# Fitting a minibinder to a DUF7839 domain protein

A glutamate projects from a helix of the target and hydrogen-bonds to the backbone where the binder's own helix begins. The target is a DUF7839 domain-containing protein from a Euryarchaeota archaeon, possibly a single domain of it, and the binder is an 80-residue minibinder. All structures and binding changes here come from computer prediction, with nothing measured at the bench.

Target sequence: MAFIETTAALAGNTIRSGNKVGLFMEDGVLVAFAGRSSPSSGVAVHDATKGELLAVRSLEGIVALRPGRIIIGRVSPRAAGRRAVPGAAAKRVLRDADEFIVAALDVGGLAAAKELGLKPRIEFGVVPAAVEAAERGVNVLLLAPEERAVEAVQAIEAANAKLEDKIPYESVALS

Starting binder: MYKAKSREKREGDRLIPEFYFEDQGFFLLNMLLDRLGDKLKVEDKYVNDDGYYVVKLKYKNGDKIRYYTLYFDPDSLRYL

Modelled complex:
């Protein structure tokens, strides 16, 4: 069968191919509902039940969002037996961690998340996923090994070159 | 918005939705895996001959089984 242009969404209820669906943004992901009106709509390409991935064609209307922000939390390998004391910026970020979806880059990021008691929700394709999340209004705490922080900055700047509303970001030493 | 090119591919009795993402899609994949938990499994992942990163997914909820194939463009690989 030929490819068609679509938008990917999650099914919010039971949807059949050909249903008109209303689209809603939930935590940076589009959720589609059959029989519910929205300023943004489309047509289901295939059947889906709640929670399944759905292709939506003929997108109409506006899904306008302001970007979320990205904090790059730089982490370093722990020296044996040494614990770092967080600075004021790190304490502020960790105090407000509930505002962020946590992204963990590499084994260093995952280890840091565990040490800090944070549950990563972005562990795959981490840098592009963090940028995508921010473009869709989600705040991201990106736990990155020190040596990969520049790469994260470069990816954010490349995205910002194409955006009218820029993704705000900062880099903070967490360890 | 997660723009893609999509089709349904027939394999035997199955219709398998295929999604080709340009410049994005990894956040969506992470959220699918997070939200669906044990109901969604990554069955395979590899780079194909055209340079796309390919992820094959199996969804199982009770007796219901669905398969998906996601393709991520080559530029996405430099951050994997």
């Amino acid at each position: 069968m030929a490819f068609i242009e679509t938008t990917a969404a999650l099914a919010g209820n039971t949807i059949r191919s050909g249903n008109k669906v209303g689209l809603f943004m939930e935590d940076g992901v589009l959720v589609a509902f059959a029989g519910r009106s929205s300023p943004s709509s489309g047509v289901a390409v295939h059947d889906a039940t709640k929670g399944e991935l759905l292709a939506v064609r003929s997108l109409e209307g506006i899904v306008a969002l302001r970007p979320g922000r990205i904090i790059i939390g730089r982490v370093s390998p722990r020296a044996a037996g040494r614990r770092a004391v967080p600075g004021a910026a790190a304490k502020r970020v960790l105090r407000d961690a509930d505002e962020f979806i946590v992204a963990a880059l590499d084994v260093g990021g995952l280890a840091a998340a565990k040490e800090l008691g944070l549950k990563p929700r972005i562990e795959f394709g981490v840098v592009p996923a963090a940028v995508e999340a921010a473009e869709r209004g989600v705040n991201v705490l990106l736990l990155a090994p020190e040596e990969r922080a520049v790469e994260a900055v470069q990816a954010i700047e490349a995205a910002n070159a194409k955006l009218e509303d820029k993704i705000p970001y900062e880099s903070v030493a967490l360890s | 918005m997660y723009k893609a090119k999509s089709r349904e591919k027939r394999e035997g009795d199955r219709l398998i939705p295929e999604f080709y993402f340009e410049d994005q899609g990894f956040f969506l994949l992470n959220m699918l895996l997070d939200r669906l938990g044990d109901k969604l499994k990554v069955e395979d992942k590899y780079v194909n001959d055209d340079g796309y990163y390919v992820v094959k997914l199996k969804y199982k909820n009770g007796d219901k089984i669905r398969y998906y194939t996601l393709y991520f463009d080559p530029d996405s690989l430099r951050y994997l």

That glutamate is target E132, and it meets binder G25, F26 and F27. The binder's helix continues across target V29, L53, I122 and F124, while its first strand pairs with the target strand running from I4 to A8. Each mutant is made from, and compared with, the working design, meaning the best so far. Edits always refer to the binder.

## The paired strands and their surroundings

Q: What follows from K3R+Q24N, in the first strand and the loop before the helix?

A: The pair is predicted to be tolerated, and the working design stays. Position 3 only grazes the target as either residue. The shorter N24 gives up the hydrogen bond to target R136 but finds the backbone of target P128, which may be an even trade.

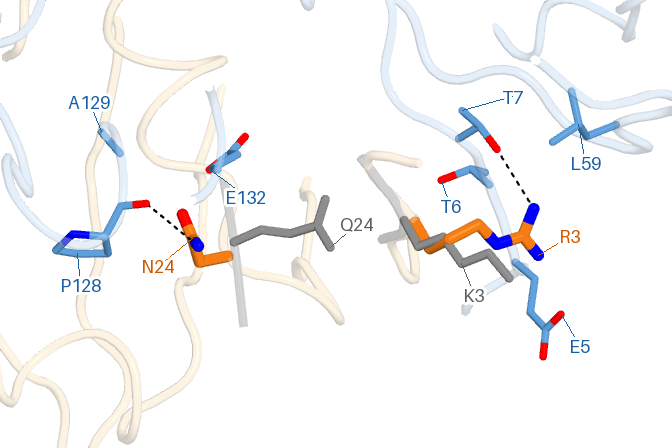
Q24N and K3R near target T6, T7, P128 and E132, with old side chains gray, new ones orange and target residues blue. The close-ups each come from a single predicted structure, whose polar contacts are dashed; the text goes by what most predictions agree on, which may be fewer bonds.

Q: How does K5G+F19M, in the first and second strands, compare?

A: It is a poorer predicted binder and is dropped. Binder F19 lies against target A8, L53, L54 and A55, whereas methionine turns to target H46. G5 loses most of the contact with target F3, and backbone bonds from binder Y2 and A4 to the target strand disappear. Either the missing ring or glycine's flexibility could be loosening the pairing.

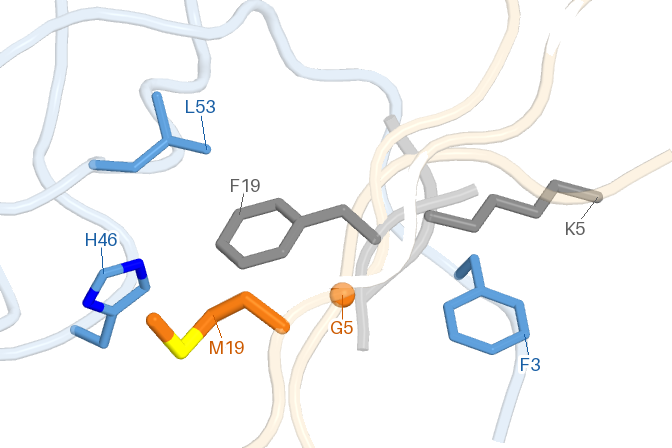
F19M and K5G with target F3, H46 and L53, the old binder laid onto the new pose.

Q: And A4N+F19Y, in the same two strands?

A: Predicted binding is about level, so neither edit is kept. Y19 holds the phenylalanine's contacts and adds hydrogen bonds to target H46 and the A55 backbone. N4 still pairs with target T6 and reaches the A8 backbone, but binder Y2 loses its own bond there. Extra hydrogen bonds need not bring a net gain.

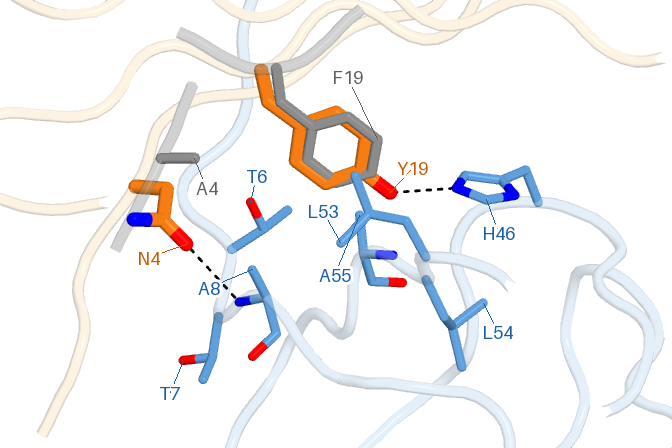
F19Y and A4N among target T6, A8, H46, L53 and A55.

Q: What comes of K5F+R66N, in the first and fifth strands?

A: This mutant scores alongside the working design and does not replace it. F5 rests on target F3, as lysine does, and also meets E5. N66 swaps a salt bridge with target E52 for a hydrogen bond and lets go of the target D47 backbone, so a charge at 66 seems dispensable.

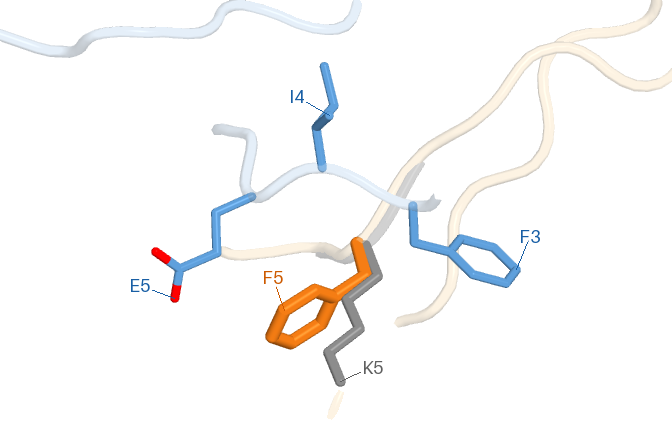
K5F beside target F3, I4 and E5.

Q: What does F19R+Y20R do in the second strand?

A: It is predicted to weaken binding and is set aside. R19 leaves the nonpolar patch for target H46, and R20 trades contact with target F3 for backbone bonds to T6. The binder shifts, and its Y2 and A4 lose their strand pairing. Charged side chains plausibly suit these greasy surfaces less than rings do, though neither edit is tested alone.

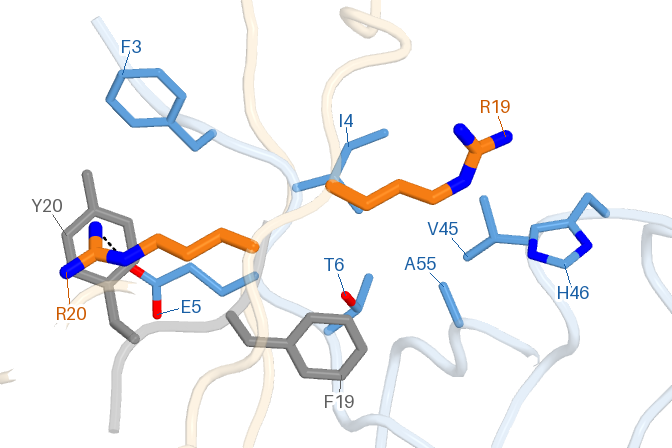
F19R and Y20R with target F3, T6, H46 and A55, the old binder laid onto the new pose.

## The binder's tail and the edges of the site

Q: How does F19Y+Y79H, in the second strand and the tail, fare?

A: Little change is expected, and the working design stands. H79 keeps target P128, leaves V127 and A155, and hydrogen-bonds to E151. Y19 here contacts only target H46, so leaving the nonpolar patch cannot by itself explain the earlier setbacks. What the tolerated mutants share at 19 is an aromatic ring.

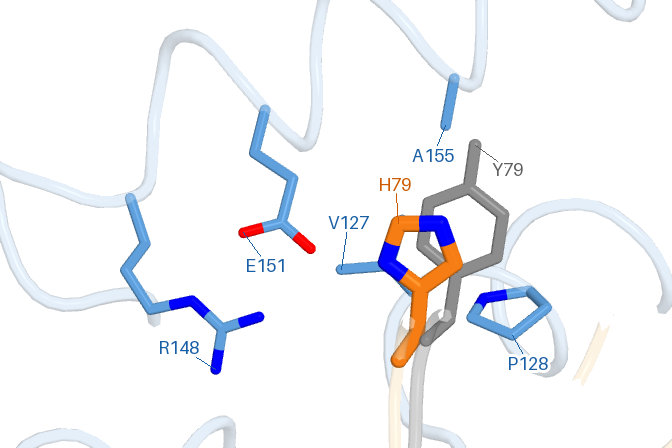
Y79H near target V127, P128, E151 and A155.

Q: What about P17S+Y79F, also in the second strand and the tail?

A: This is a better predicted binder and becomes the working design. S17 largely withdraws from target H46. F79, lacking the hydroxyl, keeps target V127 and A155 and exchanges P128 for Q154. Farther away, binder K64 gains a salt bridge to target E52, and binder Y68 a hydrogen bond to the target L53 backbone. The benefit may thus be indirect, and cannot be assigned to one edit.

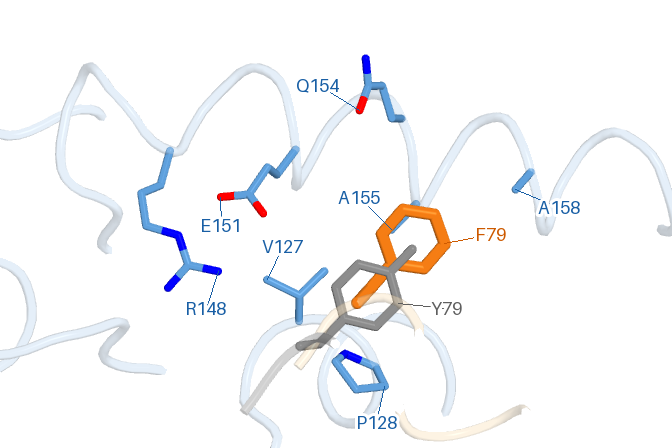
Y79F with target V127, P128, Q154 and A155.

Q: What is the effect of R7F+K64N, in the first and fifth strands?

A: The pair is expected to hurt and is not kept. Position 7 lies on target F3 either way. N64 hydrogen-bonds to target T49 and E52, but the salt bridge is gone, as is binder Y68's bond to the target backbone. Undoing those recent gains is a plausible cause.

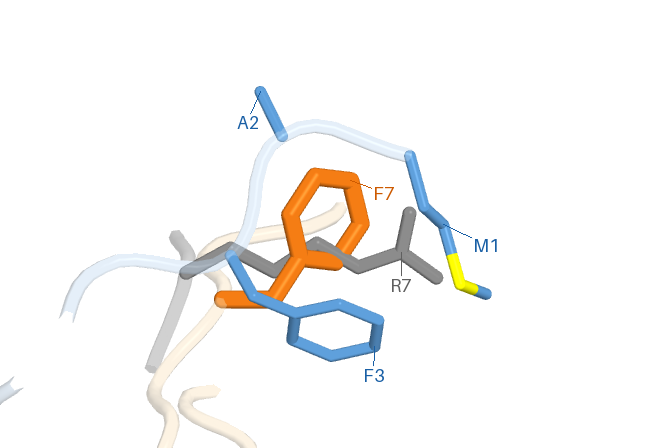
R7F next to target M1, A2 and F3.

## Along the binder's helix

Q: Where does L28N+F79W, in the helix and the tail, land?

A: It scores far below the working design and is discarded. Binder L28 sits among target L10, V29 and L53; asparagine abandons them to hydrogen-bond with target R136, and neighbouring binder F27 loses target I101 and V138. W79 keeps the old contacts and adds target E151. A polar residue at a hydrophobic position is the likelier cause, although tryptophan's bulk may contribute.

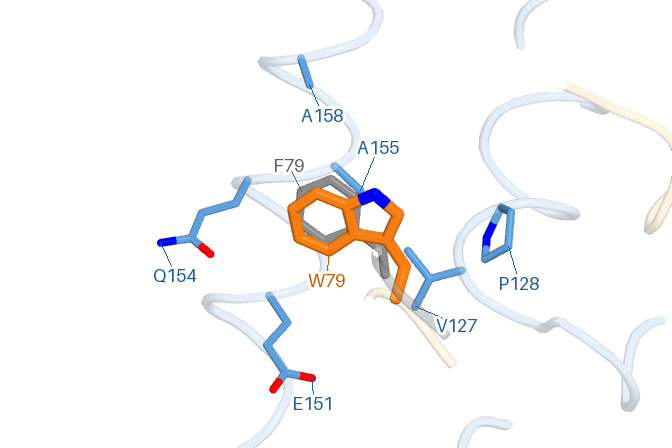
F79W against target V127, E151, Q154 and A155.

Q: What happens with R7Y+R35M, in the first strand and late in the helix?

A: The prediction hardly moves, and the working design is unchanged. Y7 covers target M1 as well as F3, while position 35 moves from target L10 to V29. A ring is accepted at 7 here, which points suspicion toward K64N in the earlier pairing.

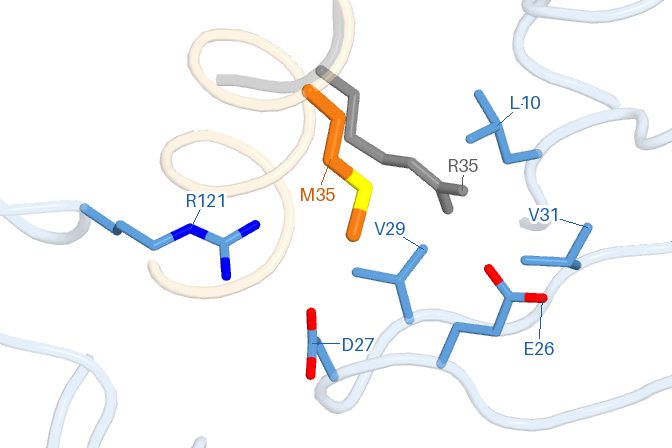
R35M near target L10, E26 and V29.

Q: How about M1L+L32K, at the N-terminus and mid-helix?

A: These edits are predicted to be severely damaging and are left behind. L1 settles against target L30 and V63. K32 still touches target L53, also meets L10 and E52, and bonds to the G51 backbone. The contacts show no obvious loss; one possibility is the cost of drawing a charged group out of water beside the target's leucines.

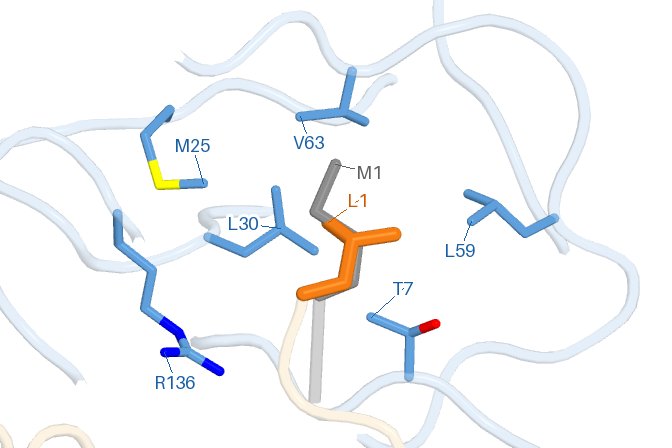
M1L with target L30, V63 and R136.

Q: What does L36M+F79N bring, toward the helix's end and in the tail?

A: It is predicted to be tolerated, without being adopted. M36 meets target G51 just as leucine does. N79 has no lasting hold on the target, which suggests that the ring at 79 contributes little directly.

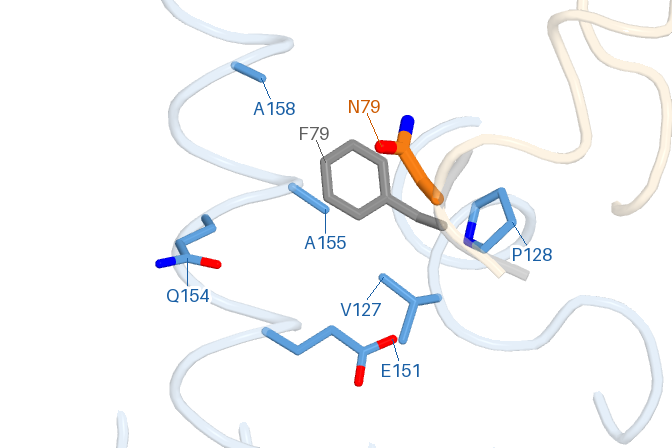
F79N with target V127, Q154 and A155.

Q: And M1V+N30E, at the N-terminus and in the helix?

A: The mutant is a much poorer predicted binder, so it is dropped. Binder N30 hydrogen-bonds to the backbone of target E123 and F124, but E30 keeps only the F124 bond. An amide can both donate and accept, whereas a carboxylate only accepts and here brings negative charge near target E123. That mismatch seems a likelier cause than V1, which nestles against target T7 and L30.

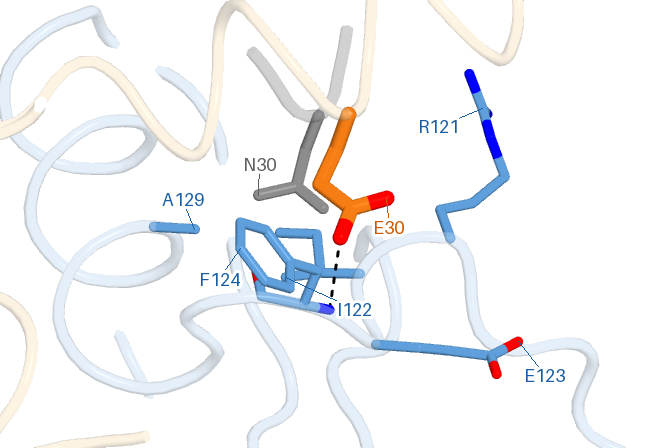
N30E beside target I122, E123 and F124.

Q: What results from L28F+Y59E, in the helix and the fourth strand?

A: No clear change is predicted, and the working design remains. F28 retains target L10, V29 and L53 and extends to A8 and A9, consistent with a preference for nonpolar side chains. E59 stays beside target E52, now placing like charges together. The edits may offset each other, or both may matter little.

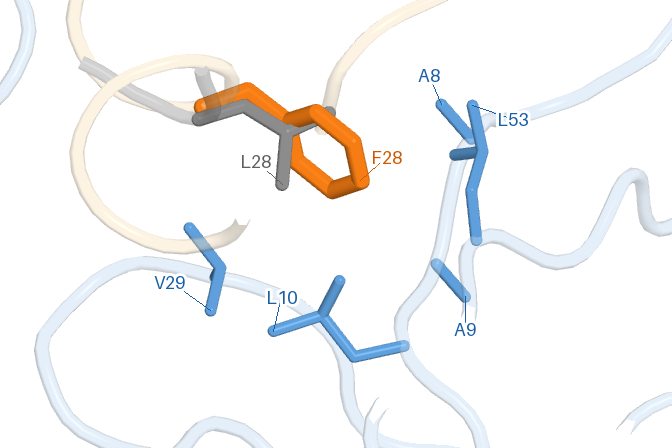
L28F among target A8, A9, L10, V29 and L53.

## The target's helix and the loop before it

Q: How does L33K+L80R, in the helix and at the C-terminus, turn out?

A: It is predicted to strengthen binding and becomes the working design. K33 loses the leucine's steady contact with target F124. R80 gives up target G125 and a backbone bond to R148, only brushing the surface. Binder Y2 gains a hydrogen bond to target E132, but that also appears in mutants that do not improve. The contacts leave this gain unexplained.

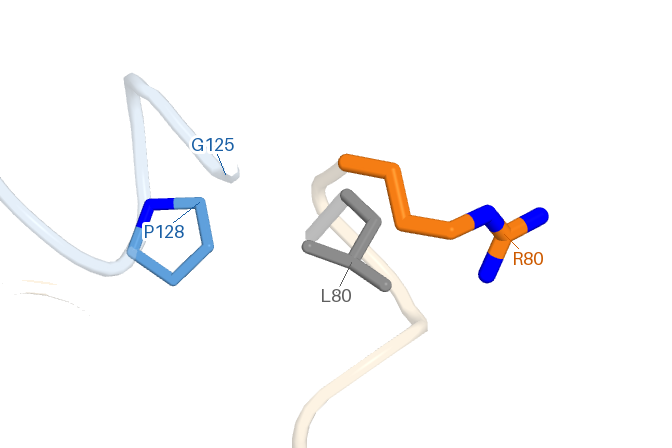
L80R near target G125 and P128.

Q: What do F27Y+R80E do, early in the helix and at the C-terminus?

A: Together they are expected to help, and both are carried forward. Y27 keeps nearly all of the phenylalanine's pocket, including target V29, I122, A129, A133 and V138, though not I101. Its hydroxyl bonds to the target D27 backbone, while E80 merely skims target G125 and V126. A ring that fills the pocket and finds a polar partner is an appealing explanation, but the charge reversal at 80 may share the credit.

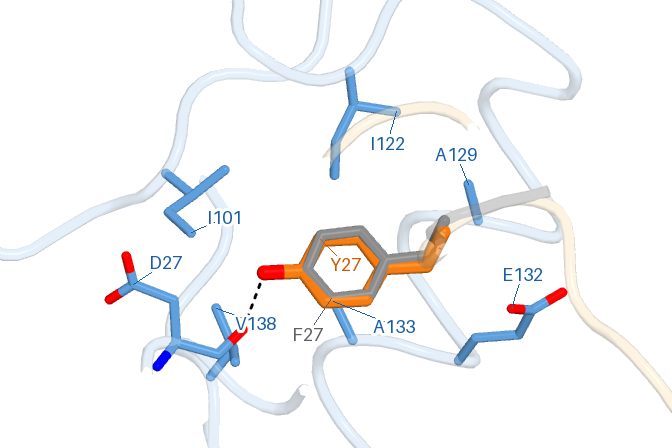
F27Y surrounded by target D27, I101, I122, A129, E132, A133 and V138.

Q: What follows from Y2A+N30I, near the N-terminus and in the helix?

A: It scores below the working design, which is retained. A2 preserves backbone pairing with target A8 but loses the tyrosine's bonds to E132 and R136. I30 touches only target I122, and its side chain cannot hydrogen-bond to the loop backbone. Either loss could matter, and the second echoes N30E.

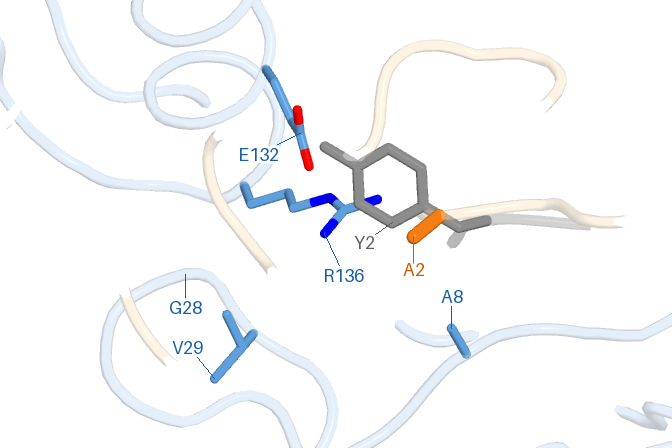
Y2A with target A8, E132 and R136.

## The whole interface

The best design overall is the one produced by F27Y+R80E. It differs from the start by P17S+F27Y+L33K+Y79F+L80E and is a far better predicted binder, with a confidently modelled interface.

Final binder: MYKAKSREKREGDRLISEFYFEDQGFYLLNMLKDRLGDKLKVEDKYVNDDGYYVVKLKYKNGDKIRYYTLYFDPDSLRFE

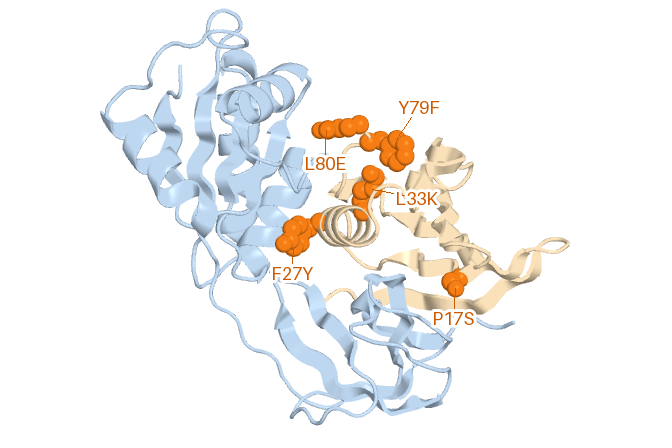
The final complex, with the target pale blue, the binder pale orange and side chains that differ from the start as orange spheres.

The predictions favor a binder helix whose opening backbone meets target E132 and whose inner face is largely nonpolar. Since edits come in pairs, preferences at single positions are inferences. They point to an aromatic residue at binder 27, with tyrosine able to reach the target D27 backbone, and to leucine or phenylalanine at 28, leucine at 32, and asparagine at 30 for the backbone of target E123 and F124.

In the binder's sheet, the predictions favor intact pairing with the target strand, an aromatic ring at 19 and lysine at 64 facing target E52, with tyrosine retained at 2. Binder positions 35, 66 and 79 look more forgiving, and charged residues are accommodated at 33 and 80.

The changes to avoid most are those found in the largest predicted losses: a polar residue at binder 28, a positive charge at 32 and a negative charge at 30. Glycine at 5, removal of the rings at 2, 19 or 20, a nonpolar residue at 30 and loss of the charge at 64 also accompany weaker predicted binding.